A surface of small loop residues, bordered by polar and hydrophobic side chains, poses a mixed chemical problem: a binder has to satisfy exposed backbone groups while covering scattered nonpolar patches. Here that surface belongs to a ferroxidase from Tremellomycetes, possibly a single domain of it, and the binder is a nanobody. All structures and outcomes below are computed predictions rather than measurements.

Target sequence: MTTEEYERVSERDMDTLHENLEILCEDFGQGDWEVEYSSGVMNLTIPSHGTYVINKQPPNQQIWISSPVSGPSRFDYVGSEEEGRWVHHRRPEVKLGELLDSEMREILSSEGVDGKEWAGTGLR

Starting nanobody: QVQLVESGGGLVQAGDSLRLSCAASGRTSSIFGMAWFRQAPGKEREFVAAILGIYGFTYYADSVRGRFTISKDNAKNTVNLRMNSLKSEDTAIYYCAAAKGPLYPWAQVPESYFYWGQGTQVTVSS

Modelled complex:
């Protein structure tokens, strides 16, 4: 994919993620969860569970995450700009949106919060 | 709470394979990750392998990488350790452990794990 295509899909999806993680923090996060997105790097701080770092990695045309639940992972964009998905670079069954959705719901469940009303990350 | 029961230990010869299992029961939905540790006589308990999160991301000590494989069966709430090319240095009591919260990057640290099994002896003769 071209540098311009990467910048469009990555920024679109990071903005989508940021918006939905803000909803997660505000509506489910007990007042002390925080998300910040600046200069291609997103930090989601969950005091009882650790910090997610989610960042664009333009030289590789990837999104990288550091998850306190599952550890570090790297994702390639696969498919068209409109229909593509961020796919784990070694495990094609693992998609970024589904991974984050499942981990957030697992964390909410561990705190006794029903996360079904949270719509998820908005990523495919 | 969570109870962990190891099985599959025994006496084998160098070069053999062995499979350990750890069955988890109780409130297993509270488990964020599971691991195997081992302790040889006169040594500190050492990290062997961990499997973290719903998708099962795996991590290994350098001494076992390429020889051991950790896996889990979510339907049975079991974690397995397949040990190939066993050496006398692998002789130890093997412990299953489980974390009740996220633990990366501290998966290799025994203090990160809240639940522990009783251990199963593995003896590798030359």
């Amino acid at each position: 994919m071209t540098t311009e295509e990467y910048e469009r899909v990555s920024e679109r999806d990071m903005d989508t993620l940021h918006e939905n993680l803000e909803i997660l923090c505000e509506d489910f996060g007990q007042g002390d969860w925080e998300v910040e997105y600046s200069s291609g790097v997103m930090n989601l701080t969950i005091p009882s569970h650790g910090t997610y770092v989610i960042n664009k990695q333009p030289p590789n045309q990837q999104i990288w995450i550091s998850s306190p639940v599952s550890g570090p992972s790297r994702f390639d964009y696969v498919g068209s700009e409109e229909e593509g998905r961020w796919v784990h670079h070694r495990r094609p069954e693992v998609k970024l949106g589904e991974l984050l959705d499942s981990e957030m719901r697992e964390i909410l469940s561990s705190e006794g919060v029903d996360g079904k009303e949270w719509a998820g990350t908005g990523l495919r | 709470q969570v109870q962990l029961v190891e099985s599959g230990g025994g006496l084998v010869q160098a070069g053999d394979s062995l499979r350990l299992s750890c069955a988890a029961s109780g409130r297993t939905s509270s488990i964020f990750g599971m691991a195997w540790f081992r302790q040889a006589p006169g040594k500190e308990r050492e990290f062997v392998a961990a499997i973290l999160g719903i998708y099962g991301f795996t991590y290994y000590a350098d001494s076992v990488r390429g020889r051991f494989t950790i896996s889990k069966d979510n339907a049975k709430n079991t974690v397995n350790l397949r040990m190939n090319s066993l050496k006398s240095e692998d002789t130890a009591i093997y412990y299953c452990a489980a974390a009740k919260g996220p633990l990366y990057p501290w998966a290799q640290v025994p203090e990160s794990y809240f639940y522990w099994g009783q251990g199963t002896q593995v003896t590798v003769s030359s």

Numbering is sequential along each chain, not by an antibody scheme. In the starting model, the nanobody's three binding loops, CDR1 to CDR3, gather around target residues P68 to P72 and reach a neighbouring helical stretch.

## Candidate 1: Y104W

Scoring of Y104W against the target places its predicted binding above that of the starting design. Like tyrosine, tryptophan at this CDR3 position forms a backbone-to-backbone hydrogen bond with target P68 and rests against P68, G71 and P72. The larger ring probably covers the same loop more fully. The swap is kept.

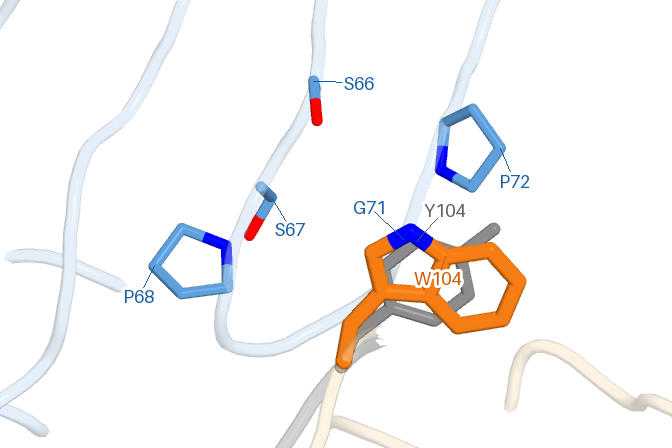
Y104W beside target P68, G71 and P72, with the old side chain gray, the new one orange and target residues blue. Only one of the repeated predictions is pictured each time, with dashes for its possible hydrogen bonds; the text counts only contacts that most of the models share.

## Candidate 2: G53D and F57L

After G53D and F57L in CDR2, predicted binding deteriorates sharply. Beforehand, binder G53 grazes target V69 and binder F57 lies against target S70 and H88; afterwards, the nanobody cannot be placed reliably. The added charge, the lost ring or both could be responsible, and neither swap is retained.

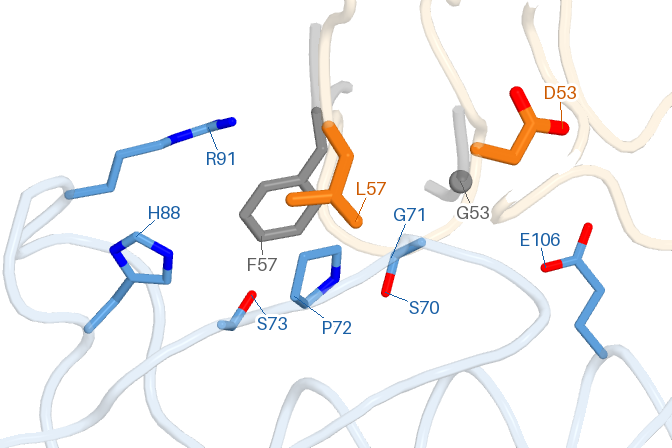
G53D and F57L laid onto the earlier pose, near target S70, H88 and E106.

## Candidate 3: F32S

When F32S is introduced into the best design so far, modelled binding is greatly weakened. The CDR1 phenylalanine spans target H49, V69, E106 and S110, whereas serine holds no lasting contact, presumably being too short and polar. Binder P102 also loses its contact with target V69. F32 stays.

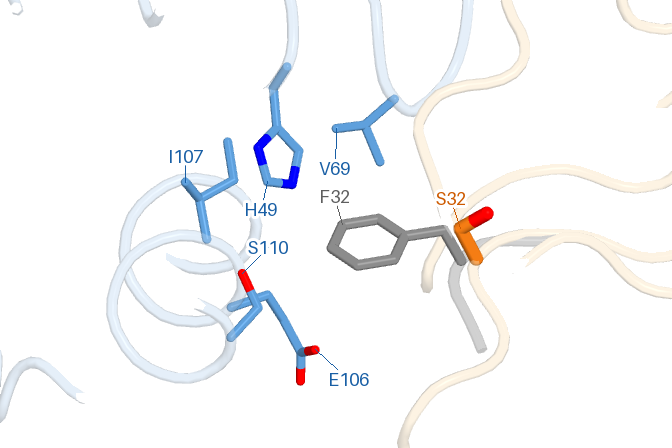
F32S among target H49, V69, E106 and S110.

## Candidate 4: S30G

S30G has no appreciable effect on predicted binding. Neither serine nor glycine at this CDR1 position engages the target consistently, so there appears to be little to gain or lose. The swap is not adopted.

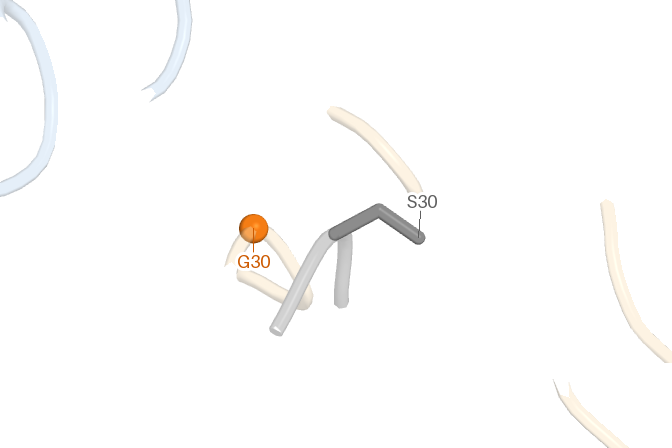
S30G, with no target residue near enough to draw.

## Candidate 5: F57Y

Set against the best design so far, the F57Y variant is predicted to bind far more weakly. Tyrosine adds only a hydroxyl to the ring that meets target S70 and H88, yet no dependable complex emerges. The site may lack room or a hydrogen-bond partner for that group. Phenylalanine remains.

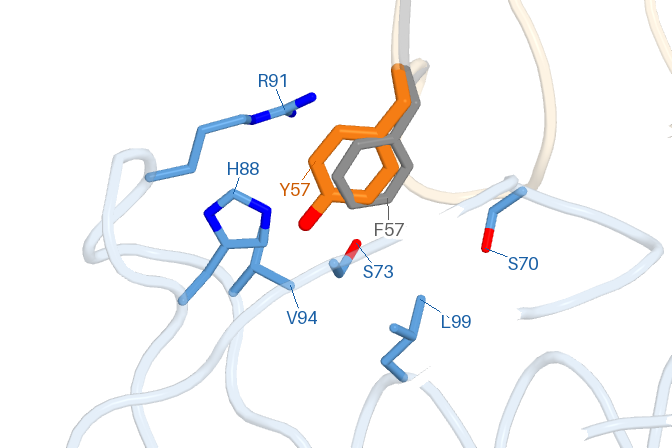
F57Y superimposed on the earlier pose, near target S70, H88 and L99.

## Candidate 6: F57N

With F57N, the binder is computed to underperform the best design so far by a wide margin. Its position on the target becomes uncertain, plausibly because a small polar amide cannot replace a phenyl ring against target S70 and H88. The swap is dropped.

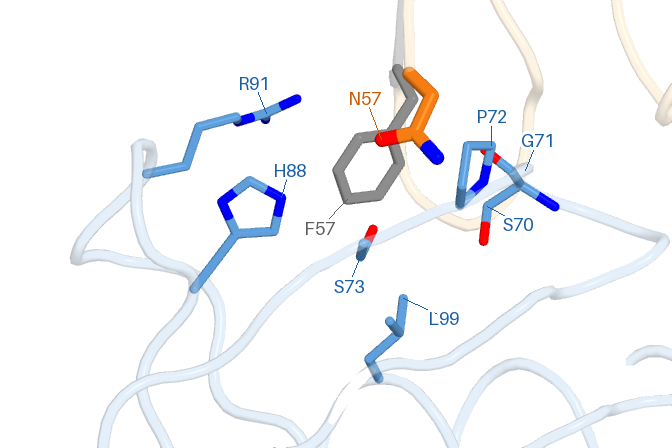
F57N laid onto the earlier pose, beside target S70 and H88.

## Candidate 7: F32I

Scoring places F32I far below the best design so far in predicted binding. Isoleucine still touches target V69 but gives up H49, E106 and S110, and binder P102 again parts from target V69. Hydrophobicity alone seems insufficient without the reach of a flat ring, and F32 is retained.

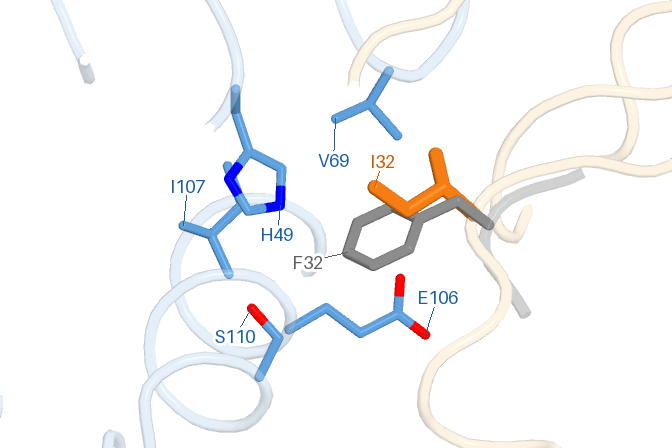
F32I with target H49, V69, E106 and S110.

## Candidate 8: F57P

Expected binding deteriorates severely after F57P. Proline removes the aromatic surface facing target S70 and H88 and also constrains the backbone. Either could matter, but there is no trustworthy bound arrangement to distinguish them. The swap is discarded.

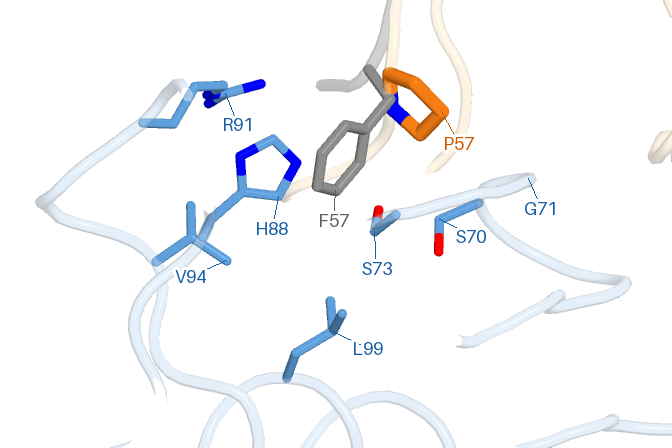
F57P overlaid on the earlier pose, near target S70, H88 and R91.

## Candidate 9: F32Y

When F32Y is introduced, predicted binding is left essentially unchanged. Tyrosine stays against target H49 and V69 and adds a hydrogen bond to H49, perhaps offsetting its lost contacts with target E106 and S110. Binder P102 leaves target V69 here too, so that loss alone is unlikely to explain the serine and isoleucine results. The design keeps F32.

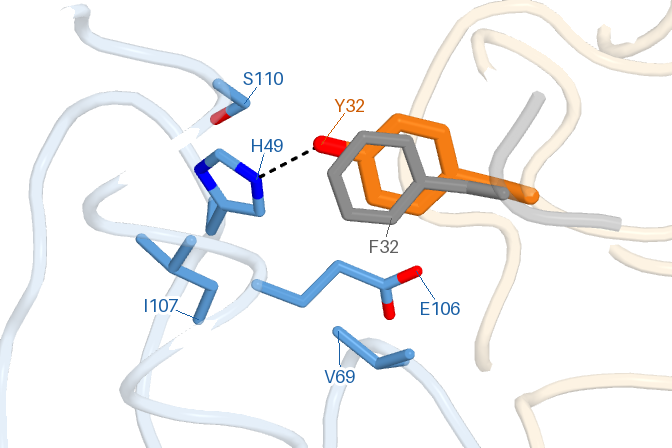
F32Y beside target H49, V69 and E106.

## Candidate 10: G101R

G101R improves predicted binding. Glycine at this CDR3 position has no persistent target contact, while arginine hydrogen-bonds to the backbone of target S48. Its length probably lets it reach a polar group at the edge of the site. R101 is carried forward with W104.

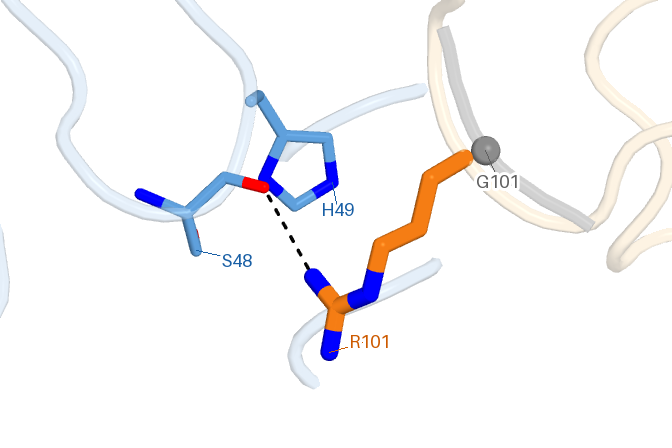
G101R near target S48 and H49.

## Candidate 11: W104H

Compared with the best design so far, the W104H variant is far inferior in modelled binding. Tryptophan lies across target P68, G71 and P72, but histidine yields no reliable placement. Together with the earlier gain over tyrosine, this suggests that the loop suits a broad, largely nonpolar ring. W104 stays.

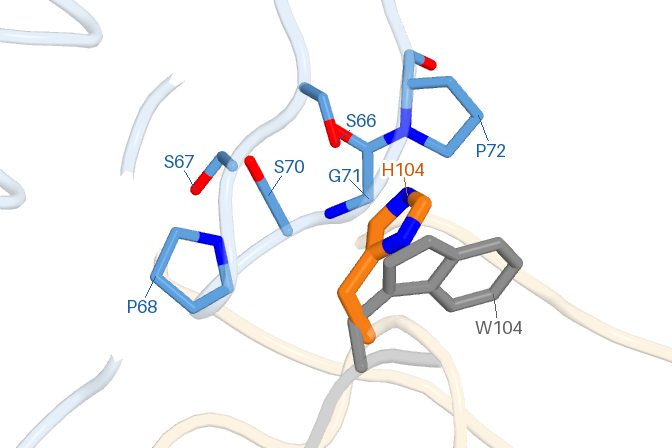
W104H laid onto the earlier pose, by target P68, G71 and P72.

## Candidate 12: I54S and L103V

With I54S and L103V, the binder is predicted to outperform the best design so far. In CDR2, isoleucine's packing against target S102 and E106 gives way to a serine hydrogen bond with S102, a plausible match for this polar helical surface. In CDR3, valine only brushes target P68, where leucine makes a backbone-to-backbone hydrogen bond. Both swaps are kept, though neither can be credited alone.

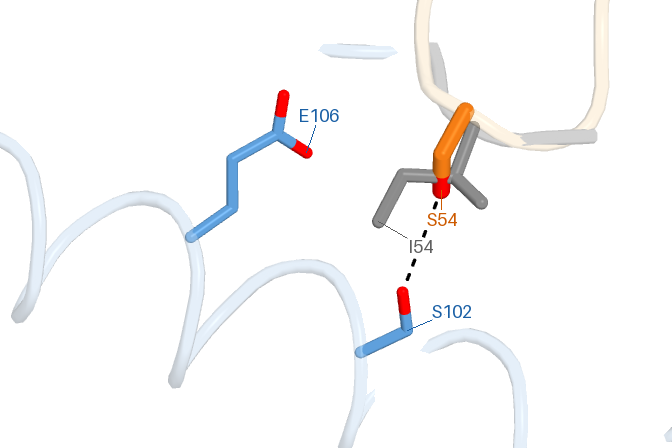
I54S beside target S102 and E106.

## Candidate 13: A107I

Scoring puts A107I about level with the best design so far in predicted binding. Neither residue at this CDR3 position settles against the target. Binder L52 gains a contact with target S70, to no evident benefit, and the swap is left out.

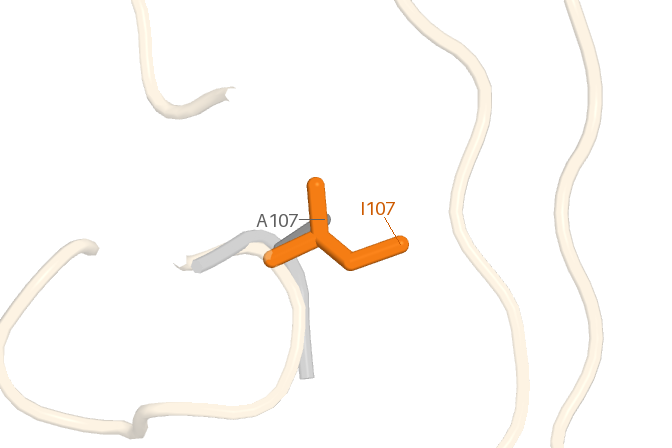
A107I, with no target residue within drawing distance.

## Candidate 14: F57D

After F57D, computed binding deteriorates steeply. The phenylalanine now contacts target L99 as well as S70 and H88, and aspartate leaves the complex poorly defined. Burying a carboxylate in place of that ring would probably be costly. F57 is retained.

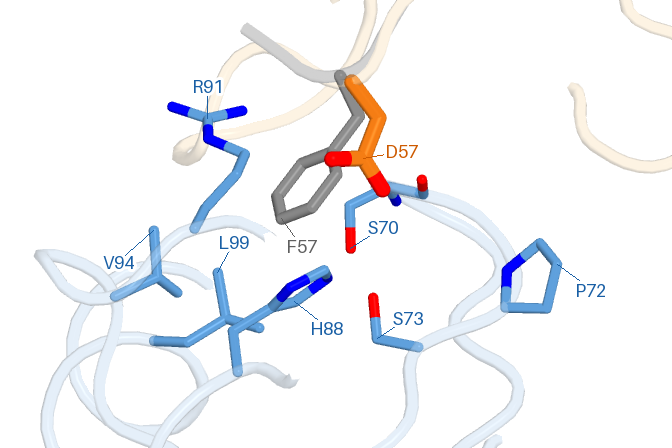
F57D superimposed on the earlier pose, near target S70, H88 and L99.

## Candidate 15: G53A and Y55M

When G53A and Y55M are introduced into CDR2, predicted binding is much weakened. Alanine skims target S70 as well as V69. Methionine preserves tyrosine's backbone hydrogen bond to target R91 and its contacts with V94 and L99, and adds packing against target S70, H88 and R91. However, the nanobody shifts: its S54 and G56 lose their hydrogen bonds to target S102 and R91, respectively, and its F57 leaves target S70. These losses seem to outweigh the gains, though they cannot be assigned to either swap. Neither is kept.

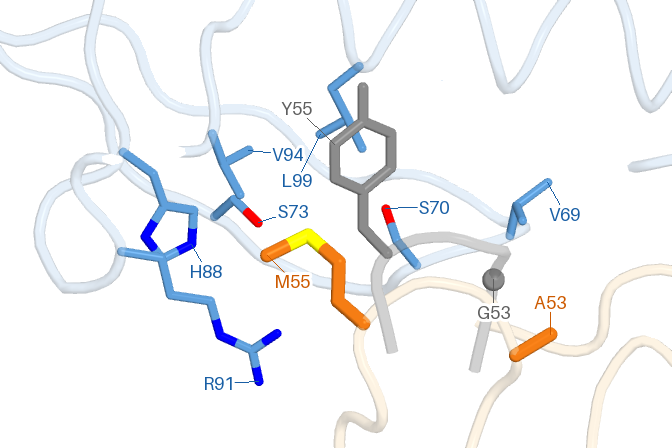
G53A and Y55M among target V69, S70, H88, R91, V94 and L99.

## What the predictions favor

The best design overall is candidate 12, which carries I54S, G101R, L103V and Y104W. Its interface is confidently modelled, and it is predicted to bind far better than the starting nanobody.

Final sequence: QVQLVESGGGLVQAGDSLRLSCAASGRTSSIFGMAWFRQAPGKEREFVAAILGSYGFTYYADSVRGRFTISKDNAKNTVNLRMNSLKSEDTAIYYCAAAKRPVWPWAQVPESYFYWGQGTQVTVSS

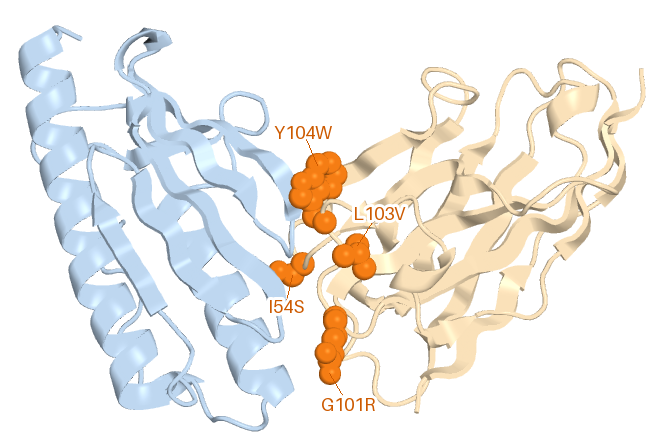
The final complex, with the target pale blue, the binder pale orange and the swapped side chains as orange spheres.

The predictions favor an interface carried by aromatic rings. Binder position 57 calls for phenylalanine against target S70, H88 and L99, and position 104 for tryptophan over target P68, G71 and P72. Position 32 accepts phenylalanine or tyrosine against target H49 and V69. Around these, binder Y55 and G56 hydrogen-bond to target R91, binder Y59 bonds to the backbone of target S70, and binder P102 rests on target H49, P68 and V69.

Arginine is favored at binder position 101, although its bond to target S48 is not among the final model's contacts, and serine at 54 is favored together with valine at 103. The swaps tried at 30 and 107 offer no predicted gain. The changes to avoid are small or aliphatic residues at 32, histidine at 104, either paired swap that enlarges G53, and every tested replacement of F57, even tyrosine.